# An antibody Fv against a winged helix-turn-helix regulator

This site asks a binder to cover hydrophobic side chains on a strand and a helix while accommodating the acidic and basic residues around them, which are costly to bury without partners. The target is a winged helix-turn-helix transcriptional regulator from *Nocardioides*. All structures and effects on binding here come from computational prediction, not measurement.

Target: MIKVQNISLDPDTRRAWKGQDEVALSRKEFDLVHALITRAGDIVTRDELMRDVWHTSFWTSSKTIDVHLGWVRRKLGDDSRRPHLITTIRGKGLRFEKSEPAA

Starting Fv: VH: EVQLVESGGGLVQPGGSLRLSCAASGFTLSSYWIHWVRQAPGKGLEWVAVVSLVIEFTNYADSVKGRFTISADTSKNTAYLQMNSLRAEDTAVYYCSRRRTKNPYALDYWGQGTLVTVSS VL: DIQMTQSPSSLSASVGDRVTITCRASQDTDDYFAWYQQKPGKAPKLLIYSVSKRYSGVPSRFSGSRSGTDFTLTISSLQPEDFATYYCQQLDYFRLMVTFGQGTKVEIK

The predicted pose of the binder on its target:
């Protein structure tokens, strides 16, 4: 069981929770959250995400990542304009935050 | 200087328990992942367990799952391996090692090892 | 689980020889792959990480490569200090578990 903030993932069963509530993630949504949460606090590049989630050696499209990020944010209750879970770092990648940003 | 020092090994009877310690210096455990790797006499390396204080995570090899518990104490900068229900096949030198969350994704520093012997 | 089958289990070689050691994954894997050197009575030392990157202080005669599920460590010209046992290692990125190959002992001929 991996846990950061109130998000929990079980890689063995591919199940996810927000607090006590189970969240139904698609296979790629789970893999995207997994790639980010296991590296919480670090920037994960879009190339790393394509390799780790989509298993490709070549960058083919960033739209796939952005579409799944949008779905993940909605399901996890993260605000795309002021996110507390997954931050977009322009020109670098994505970061799962280790703790909520200060108010 | 980065150092990892294992201790707590010794002779124990089958069914007994031991607690190994891995004292870290030159770096802070809370920023790293700590692994235990063992090596039976004359044999190869076998991964045992991992703890990360970065993401509150532990995992174990199937051969030790349910019997061994890995933990860490950040105030003492020390990781532990609690070994219960020991068997003869657990006889080995136990190394602790570290890695970063990302690059190099490999065990870059190792302790000297501590010998555990499980025999009647 | 991913199994790493390392070959040969041992080999004899002379100083100056080119030595290759192969590790085969049981299924397709990512590039979270490393090689270690271990001398008798000592802890292992990291040689190669990310398939082909030399760790700090590792001589350029050591190189790593990959073709499909086959990972290869090459020592281009064996030196006296290179007689040791070598292990491959894969990090299962998804389950965050580590698997070692069985080891290859390189002995003086």
């Amino acid at each position: 069981m991996i846990k950061v903030q109130n998000i929990s993932l079980d890689p063995d069963t591919r199940r996810a929770w927000k607090g006590q509530d189970e969240v139904a993630l698609s296979r790629k949504e789970f893999d995207l959250v997994h790639a980010l949460i296991t590296r919480a606090g670090d920037i994960v590049t879009r190339d790393e995400l394509m390799r780790d989630v989509w298993h490709t050696s070549f960058w083919t499209s960033s739209k796939t990542i952005d579409v799944h990020l949008g779905w993940v944010r909605r399901k996890l209750g993260d605000d795309s304009r002021r996110p507390h879970l997954i931050t977009t770092i322009r020109g670098k990648g994505l970061r799962f935050e280790k703790s909520e940003p200060a108010a | 200087e980065v150092q990892l020092v294992e201790s707590g090994g010794g002779l124990v009877q089958p069914g007994g328990s031991l607690r190994l310690s891995c004292a870290a210096s030159g770096f802070t455990l809370s920023s790293y992942w700590i692994h235990w790797v063992r090596q039976a006499p004359g044999k190869g390396l076998e991964w045992v367990a991992v703890v990360s204080l970065v993401i509150e995570f532990t995992n174990y090899a199937d051969s030790v799952k349910g019997r061994f518990t890995i933990s860490a104490d950040t105030s003492k900068n020390t990781a532990y391996l609690q070994m219960n229900s020991l068997r003869a096949e657990d006889t080995a030198v136990y190394y602790c090692s570290r890695r970063r969350t990302k690059n190099p994704y490999a065990l870059d520093y190792w302790g000297q090892g501590t010998l555990v012997t499980v025999s009647s | 689980d991913i199994q790493m089958t390392q070959s040969p289990s041992s080999l004899s070689a002379s100083v100056g020889d080119r030595v290759t050691i192969t590790c085969r994954a049981s299924q397709d894997t990512d590039d979270y792959f490393a090689w270690y050197q271990q001398k008798p009575g000592k802890a292992p030392k990291l040689l190669i990480y990310s398939v082909s990157k030399r760790y700090s202080g590792v001589p350029s005669r050591f190189s790593g490569s990959r073709s499909g599920t086959d990972f290869t460590l090459t020592i281009s010209s064996l030196q006296p200090e290179d007689f040791a046992t070598y292990y491959c290692q894969q990090l299962d990125y998804f389950r965050l578990m580590v698997t070692f190959g069985q080891g290859t002992k390189v002995e003086i001929k």

Numbering is sequential along each chain. Binder residues are marked VH or VL, and unmarked residues belong to the target. Each trial is compared with the incumbent, the best design so far.

## The N-terminal strand and the Arg39 helix

Trial 1 pairs VH Phe57Leu with VL Tyr93Leu, and predicted affinity decreases sharply. In the incumbent, VH Phe57 rests on Ile2 of the target's strand, and VL Tyr93 lies against the helical His34 and Asp52. Both aromatic rings go at once, and the variant has no reliable pose to show which matters.

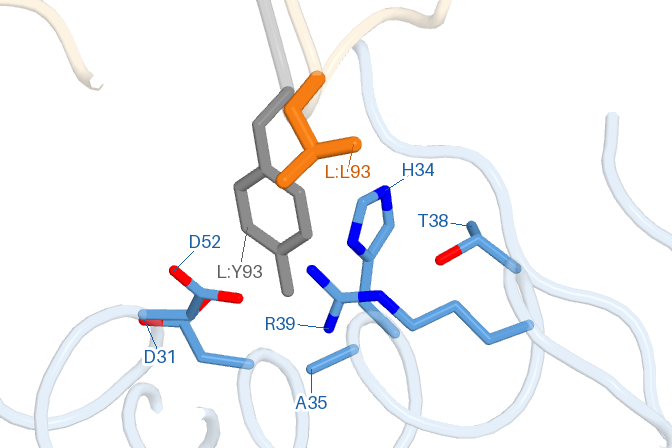
VL Tyr93Leu near His34, Arg39 and Asp52, with the old side chain gray, the new one orange and target residues blue. The close-ups each come from a single predicted structure, whose polar contacts are dashed; the discussion ignores those that don't recur across predictions.

With VH Thr101Val and VH Tyr105Gly, trial 2 underperforms badly in silico. Both CDR-H3 positions address Arg39, the threonine by packing and the tyrosine by hydrogen bonding. No convincing complex forms. Valine keeps threonine's shape, so losing the tyrosine side chain looks the likelier cause.

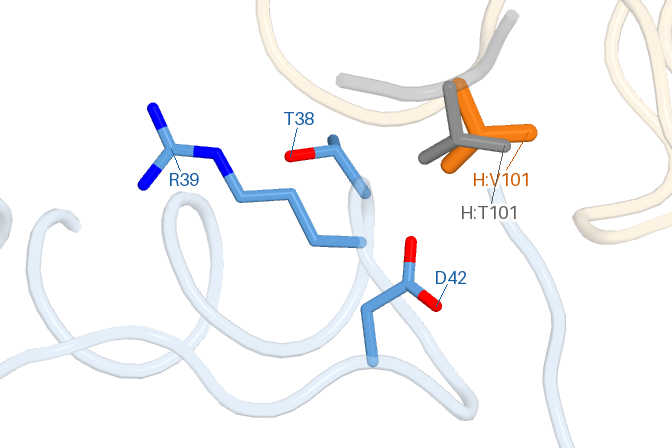
VH Thr101Val beside Thr38, Arg39 and Asp42.

Trial 3 combines VH Glu56Gly, VH Tyr105Asn and VL Leu96Met; the modelled interface deteriorates severely. VH Glu56 only grazes Met1 and Lys3, while VL Leu96 sits against Thr38. Asparagine may be too short to inherit the tyrosine's bond to Arg39, though without a dependable pose that is conjecture.

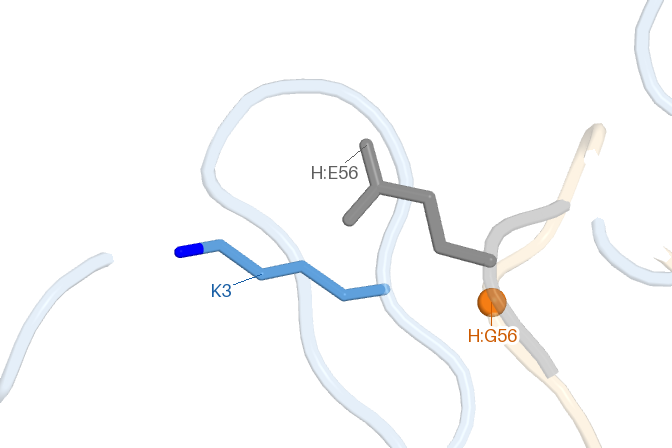
VH Glu56Gly next to Lys3.

In trial 4, VH Thr101Ile and VH Tyr105Ile bring a large decrease in predicted affinity, and the Fv finds no settled placement. Isoleucine side chains offer Arg39 no hydrogen bond. Three different replacements of VH Tyr105 have now fared poorly, though none alone.

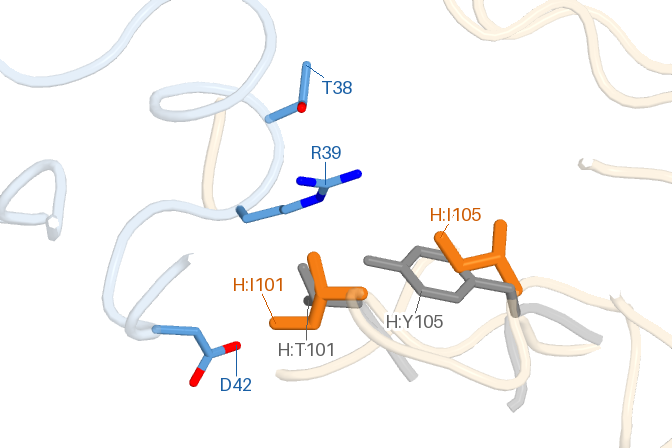
VH Thr101Ile and VH Tyr105Ile with Thr38, Arg39 and Asp42.

## CDR-L3 and the surrounding contacts

Trial 5 makes VL Phe94Gln and VL Leu96Val, and the modelled interface is far poorer. The VL Phe94 ring nestles among Pro11, Phe30 and His34, with a backbone hydrogen bond to His34. The variant's pose is uncertain, but polar glutamine probably covers this patch poorly, and valine has less reach toward Thr38.

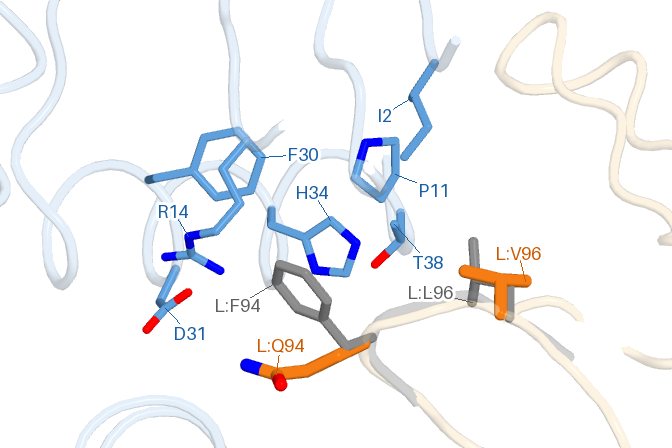
VL Phe94Gln and VL Leu96Val by Pro11, Phe30, His34 and Thr38.

VH Ile55Glu, VH Thr101Tyr and VL Tyr32Trp make up trial 6, which underperforms heavily in silico. VH Ile55 covers Ile2 and Val4, an unpromising place for a carboxylate. Tryptophan lacks the hydroxyl of VL Tyr32, a residue that hydrogen bonds to Arg39 and Asp52, and VH Tyr101 adds bulk near Arg39. No trustworthy pose separates these possibilities.

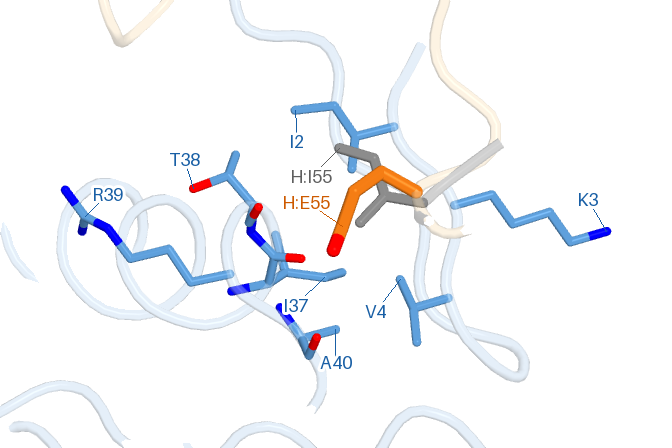
VH Ile55Glu, laid onto the earlier design's pose, near Ile2, Val4 and Thr38.

Trial 7 introduces VH Thr101Asn, VL Asp30Leu and VL Leu96Met, leaving predicted affinity essentially unchanged. VH Asn101 still packs against Arg39 and adds hydrogen bonds to Asp42 and the backbone of Arg39 and Ala40. VL Leu30 removes a negative charge near Asp52 but only brushes the target. VL Met96 keeps the Thr38 contact, and VL Tyr93 gains a bond to Arg39. The new bonds may merely repay the cost of shedding water. The incumbent stays.

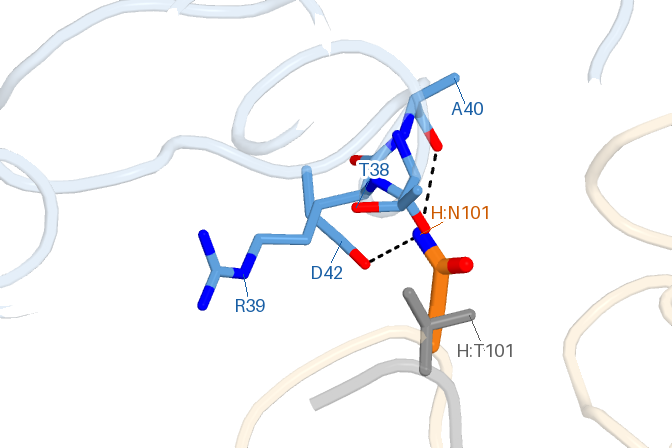
VH Thr101Asn with Arg39, Ala40 and Asp42.

Trial 8 tests VH Ile55Val with VL Leu96Pro, and predicted affinity decreases steeply. Valine offers Ile2 and Val4 less surface, while proline replaces the leucine on Thr38 and constrains the loop backbone. Either could explain why the complex cannot be modelled with confidence.

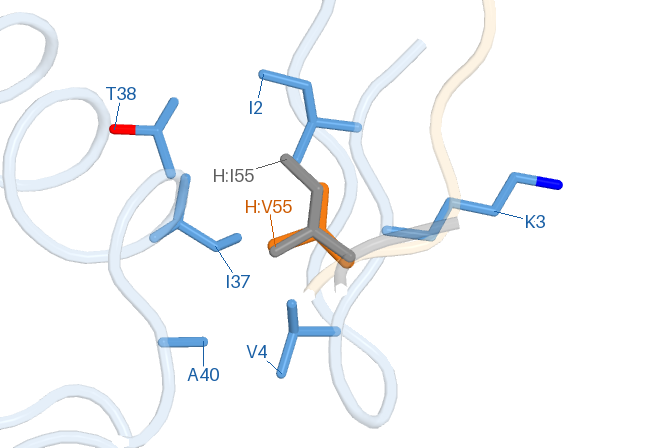
VH Ile55Val facing Ile2, Val4 and Thr38.

The modelled interface deteriorates greatly under trial 9's VH Ile55Thr, VH Thr101Val and VL Tyr32Phe. Threonine brings a hydroxyl to the hydrophobic strand, and phenylalanine cannot keep the VL Tyr32 bonds to Arg39 and Asp52. With no credible pose, the effect of VH Val101 beside Arg39 is unreadable.

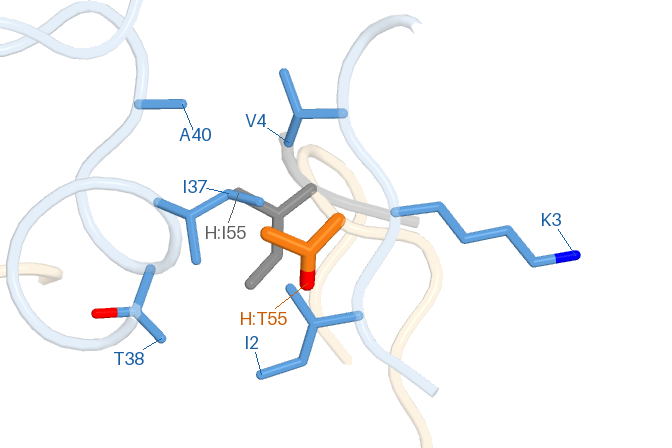
VH Ile55Thr beside Ile2, Val4 and Thr38.

Trial 10, VH Tyr105Pro plus VL Arg95Val, falls far short of the incumbent in silico. The swaps remove the side chains that hydrogen bond to Arg39 and form a salt bridge with Asp12. Neither replacement can do that polar work, which may be why no stable arrangement emerges.

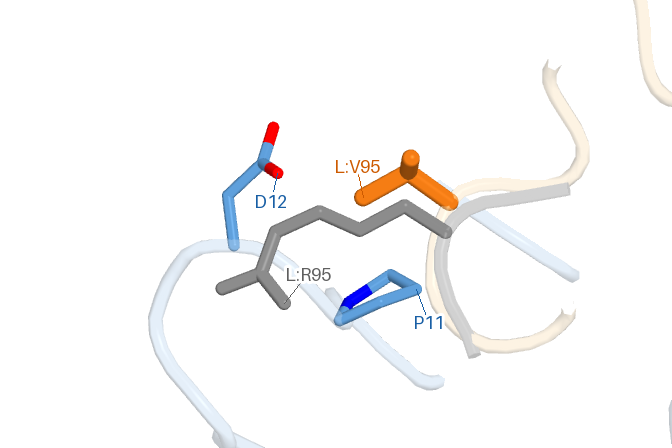
VL Arg95Val near Pro11 and Asp12.

## Around Thr38 and Arg39

Trial 11 couples VH Arg100Lys with VH Thr101Val, and predicted affinity increases. Neither arginine nor lysine at VH position 100 steadily touches the target, and VH Val101 packs against Arg39 as the threonine did. VL Tyr93 gains a hydrogen bond to Thr38, VL Tyr32 and VL Tyr93 stop packing on Asp52, and VL Asp30 is no longer close to that like charge. A small repositioning may be responsible, but neither swap can take sole credit. Both carry forward in the new incumbent, which suggests that valine's companions were the trouble in trials 2 and 9.

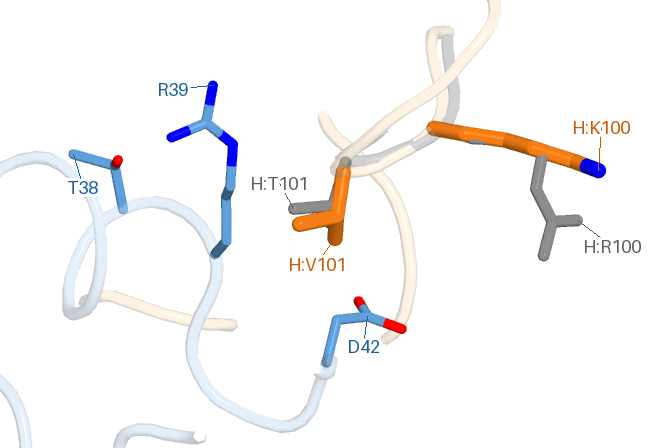
VH Thr101Val and VH Arg100Lys, shown with Thr38, Arg39 and Asp42.

Trial 12 adds VH Ser31Asp, VL Tyr93Leu and VL Val98Ser; the modelled interface improves greatly. VH position 31 and VL position 98 make no steady contact before or after. VL Leu93 gives up the tyrosine's bonds to Thr38 and Arg39 and only skims His34 and Arg39. Meanwhile VH Val101 reaches Asp42, VL Leu96 packs against Thr38, and VL Tyr32 returns to Asp52 while losing its bond to Arg39. These contacts do not readily explain so large a gain. All three swaps join the incumbent, including the VL Tyr93Leu that trial 1 tried in a different setting.

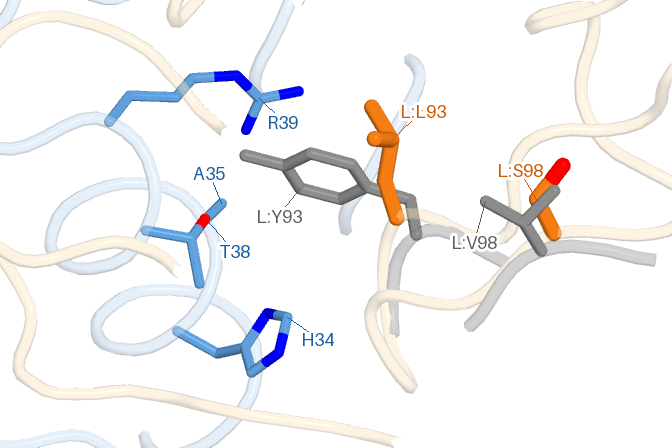
VL Tyr93Leu and VL Val98Ser, shown with His34, Thr38 and Arg39.

## CDR-H2 and the light-chain loops

In trial 13, VH Phe57Leu, VH Tyr105His and VL Arg95Lys decrease predicted affinity drastically, leaving no well-defined complex. Each looks conservative, yet each alters a side chain's shape or reach at an existing contact: Ile2, Arg39 and Asp12, respectively. VH Phe57Leu recurs from trial 1, making it a suspect.

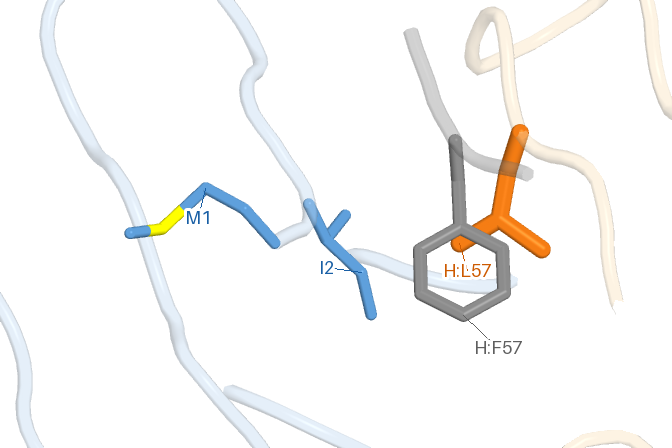
VH Phe57Leu beside Met1 and Ile2.

Trial 14 applies VH Val54Gly, VL Tyr32His and VL Phe94Gln, and underperforms by a wide margin in silico. VH Gly54 loses the valine's contact with Lys98 and merely grazes Val4. VL His32 no longer engages Asp52, and VH Ile55 slips off Thr38. VL Gln94 keeps the backbone bond to His34 but none of the ring's packing on Pro11, Arg14, Phe30 and His34. The losses plausibly add up.

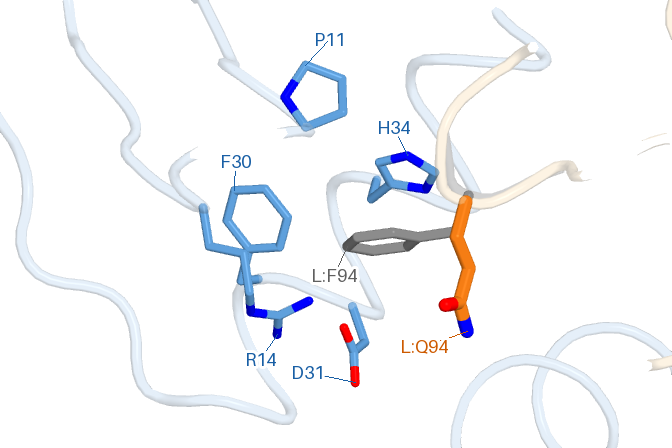
VL Phe94Gln among Pro11, Arg14, Phe30 and His34.

Trial 15 brings VH Ile55Asp, VL Asp30Ser and VL Tyr32Arg, and the modelled interface deteriorates sharply. The incumbent's VH Ile55 covers Ile2, Val4 and Thr38 and pairs backbone to backbone with Lys3. Its VL Asp30 is again near Asp52, to which VL Tyr32 hydrogen bonds. Serine and arginine might suit that acid, but aspartate probably suits the hydrophobic strand badly. The pose is too uncertain to tell.

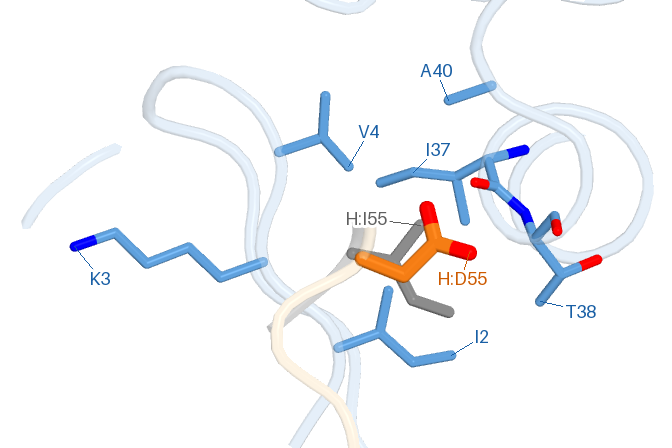
VH Ile55Asp, laid onto the earlier design's pose, near Ile2, Lys3, Val4 and Thr38.

## The interface as a whole

The best design comes from trial 12. It carries VH Ser31Asp, VH Arg100Lys, VH Thr101Val, VL Tyr93Leu and VL Val98Ser, has a confidently modelled interface, and far outperforms the start in silico.

Best design: VH: EVQLVESGGGLVQPGGSLRLSCAASGFTLSDYWIHWVRQAPGKGLEWVAVVSLVIEFTNYADSVKGRFTISADTSKNTAYLQMNSLRAEDTAVYYCSRRKVKNPYALDYWGQGTLVTVSS VL: DIQMTQSPSSLSASVGDRVTITCRASQDTDDYFAWYQQKPGKAPKLLIYSVSKRYSGVPSRFSGSRSGTDFTLTISSLQPEDFATYYCQQLDLFRLMSTFGQGTKVEIK

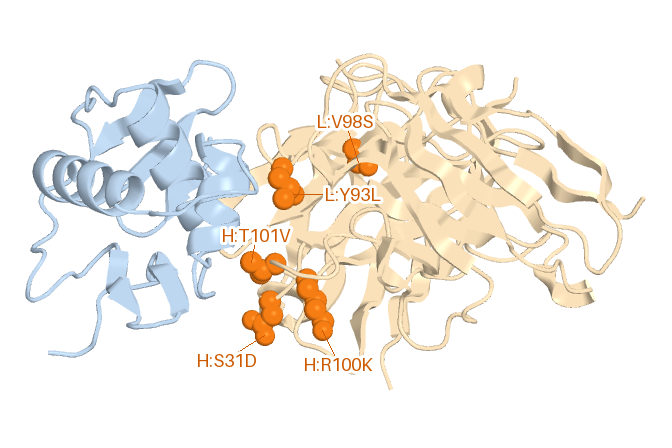
The whole final complex, target pale blue and binder pale orange, with side chains that differ from the start as orange spheres.

Because swaps always came in groups, preferences at single positions are inferences. The predictions favor hydrophobic cover from VH Ile55 and VH Phe57 on the strand, VL Phe94 among Pro11, Phe30 and His34, and leucine, or perhaps methionine, at VL position 96 against Thr38. They favor polar partners with enough reach: VH Tyr105 for Arg39, VL Tyr32 for Asp52 and VL Arg95 for Asp12. VH Lys102, never varied, bridges to Glu48 and bonds to the Ile43 backbone.

There is more latitude at VH position 101, where compact threonine, asparagine and valine all fit, and VL position 93 can do without its ring. The predictions argue against shortening VH Ile55 or making it polar, and against replacing the aromatics at VH positions 57 and 105 or VL positions 32 and 94.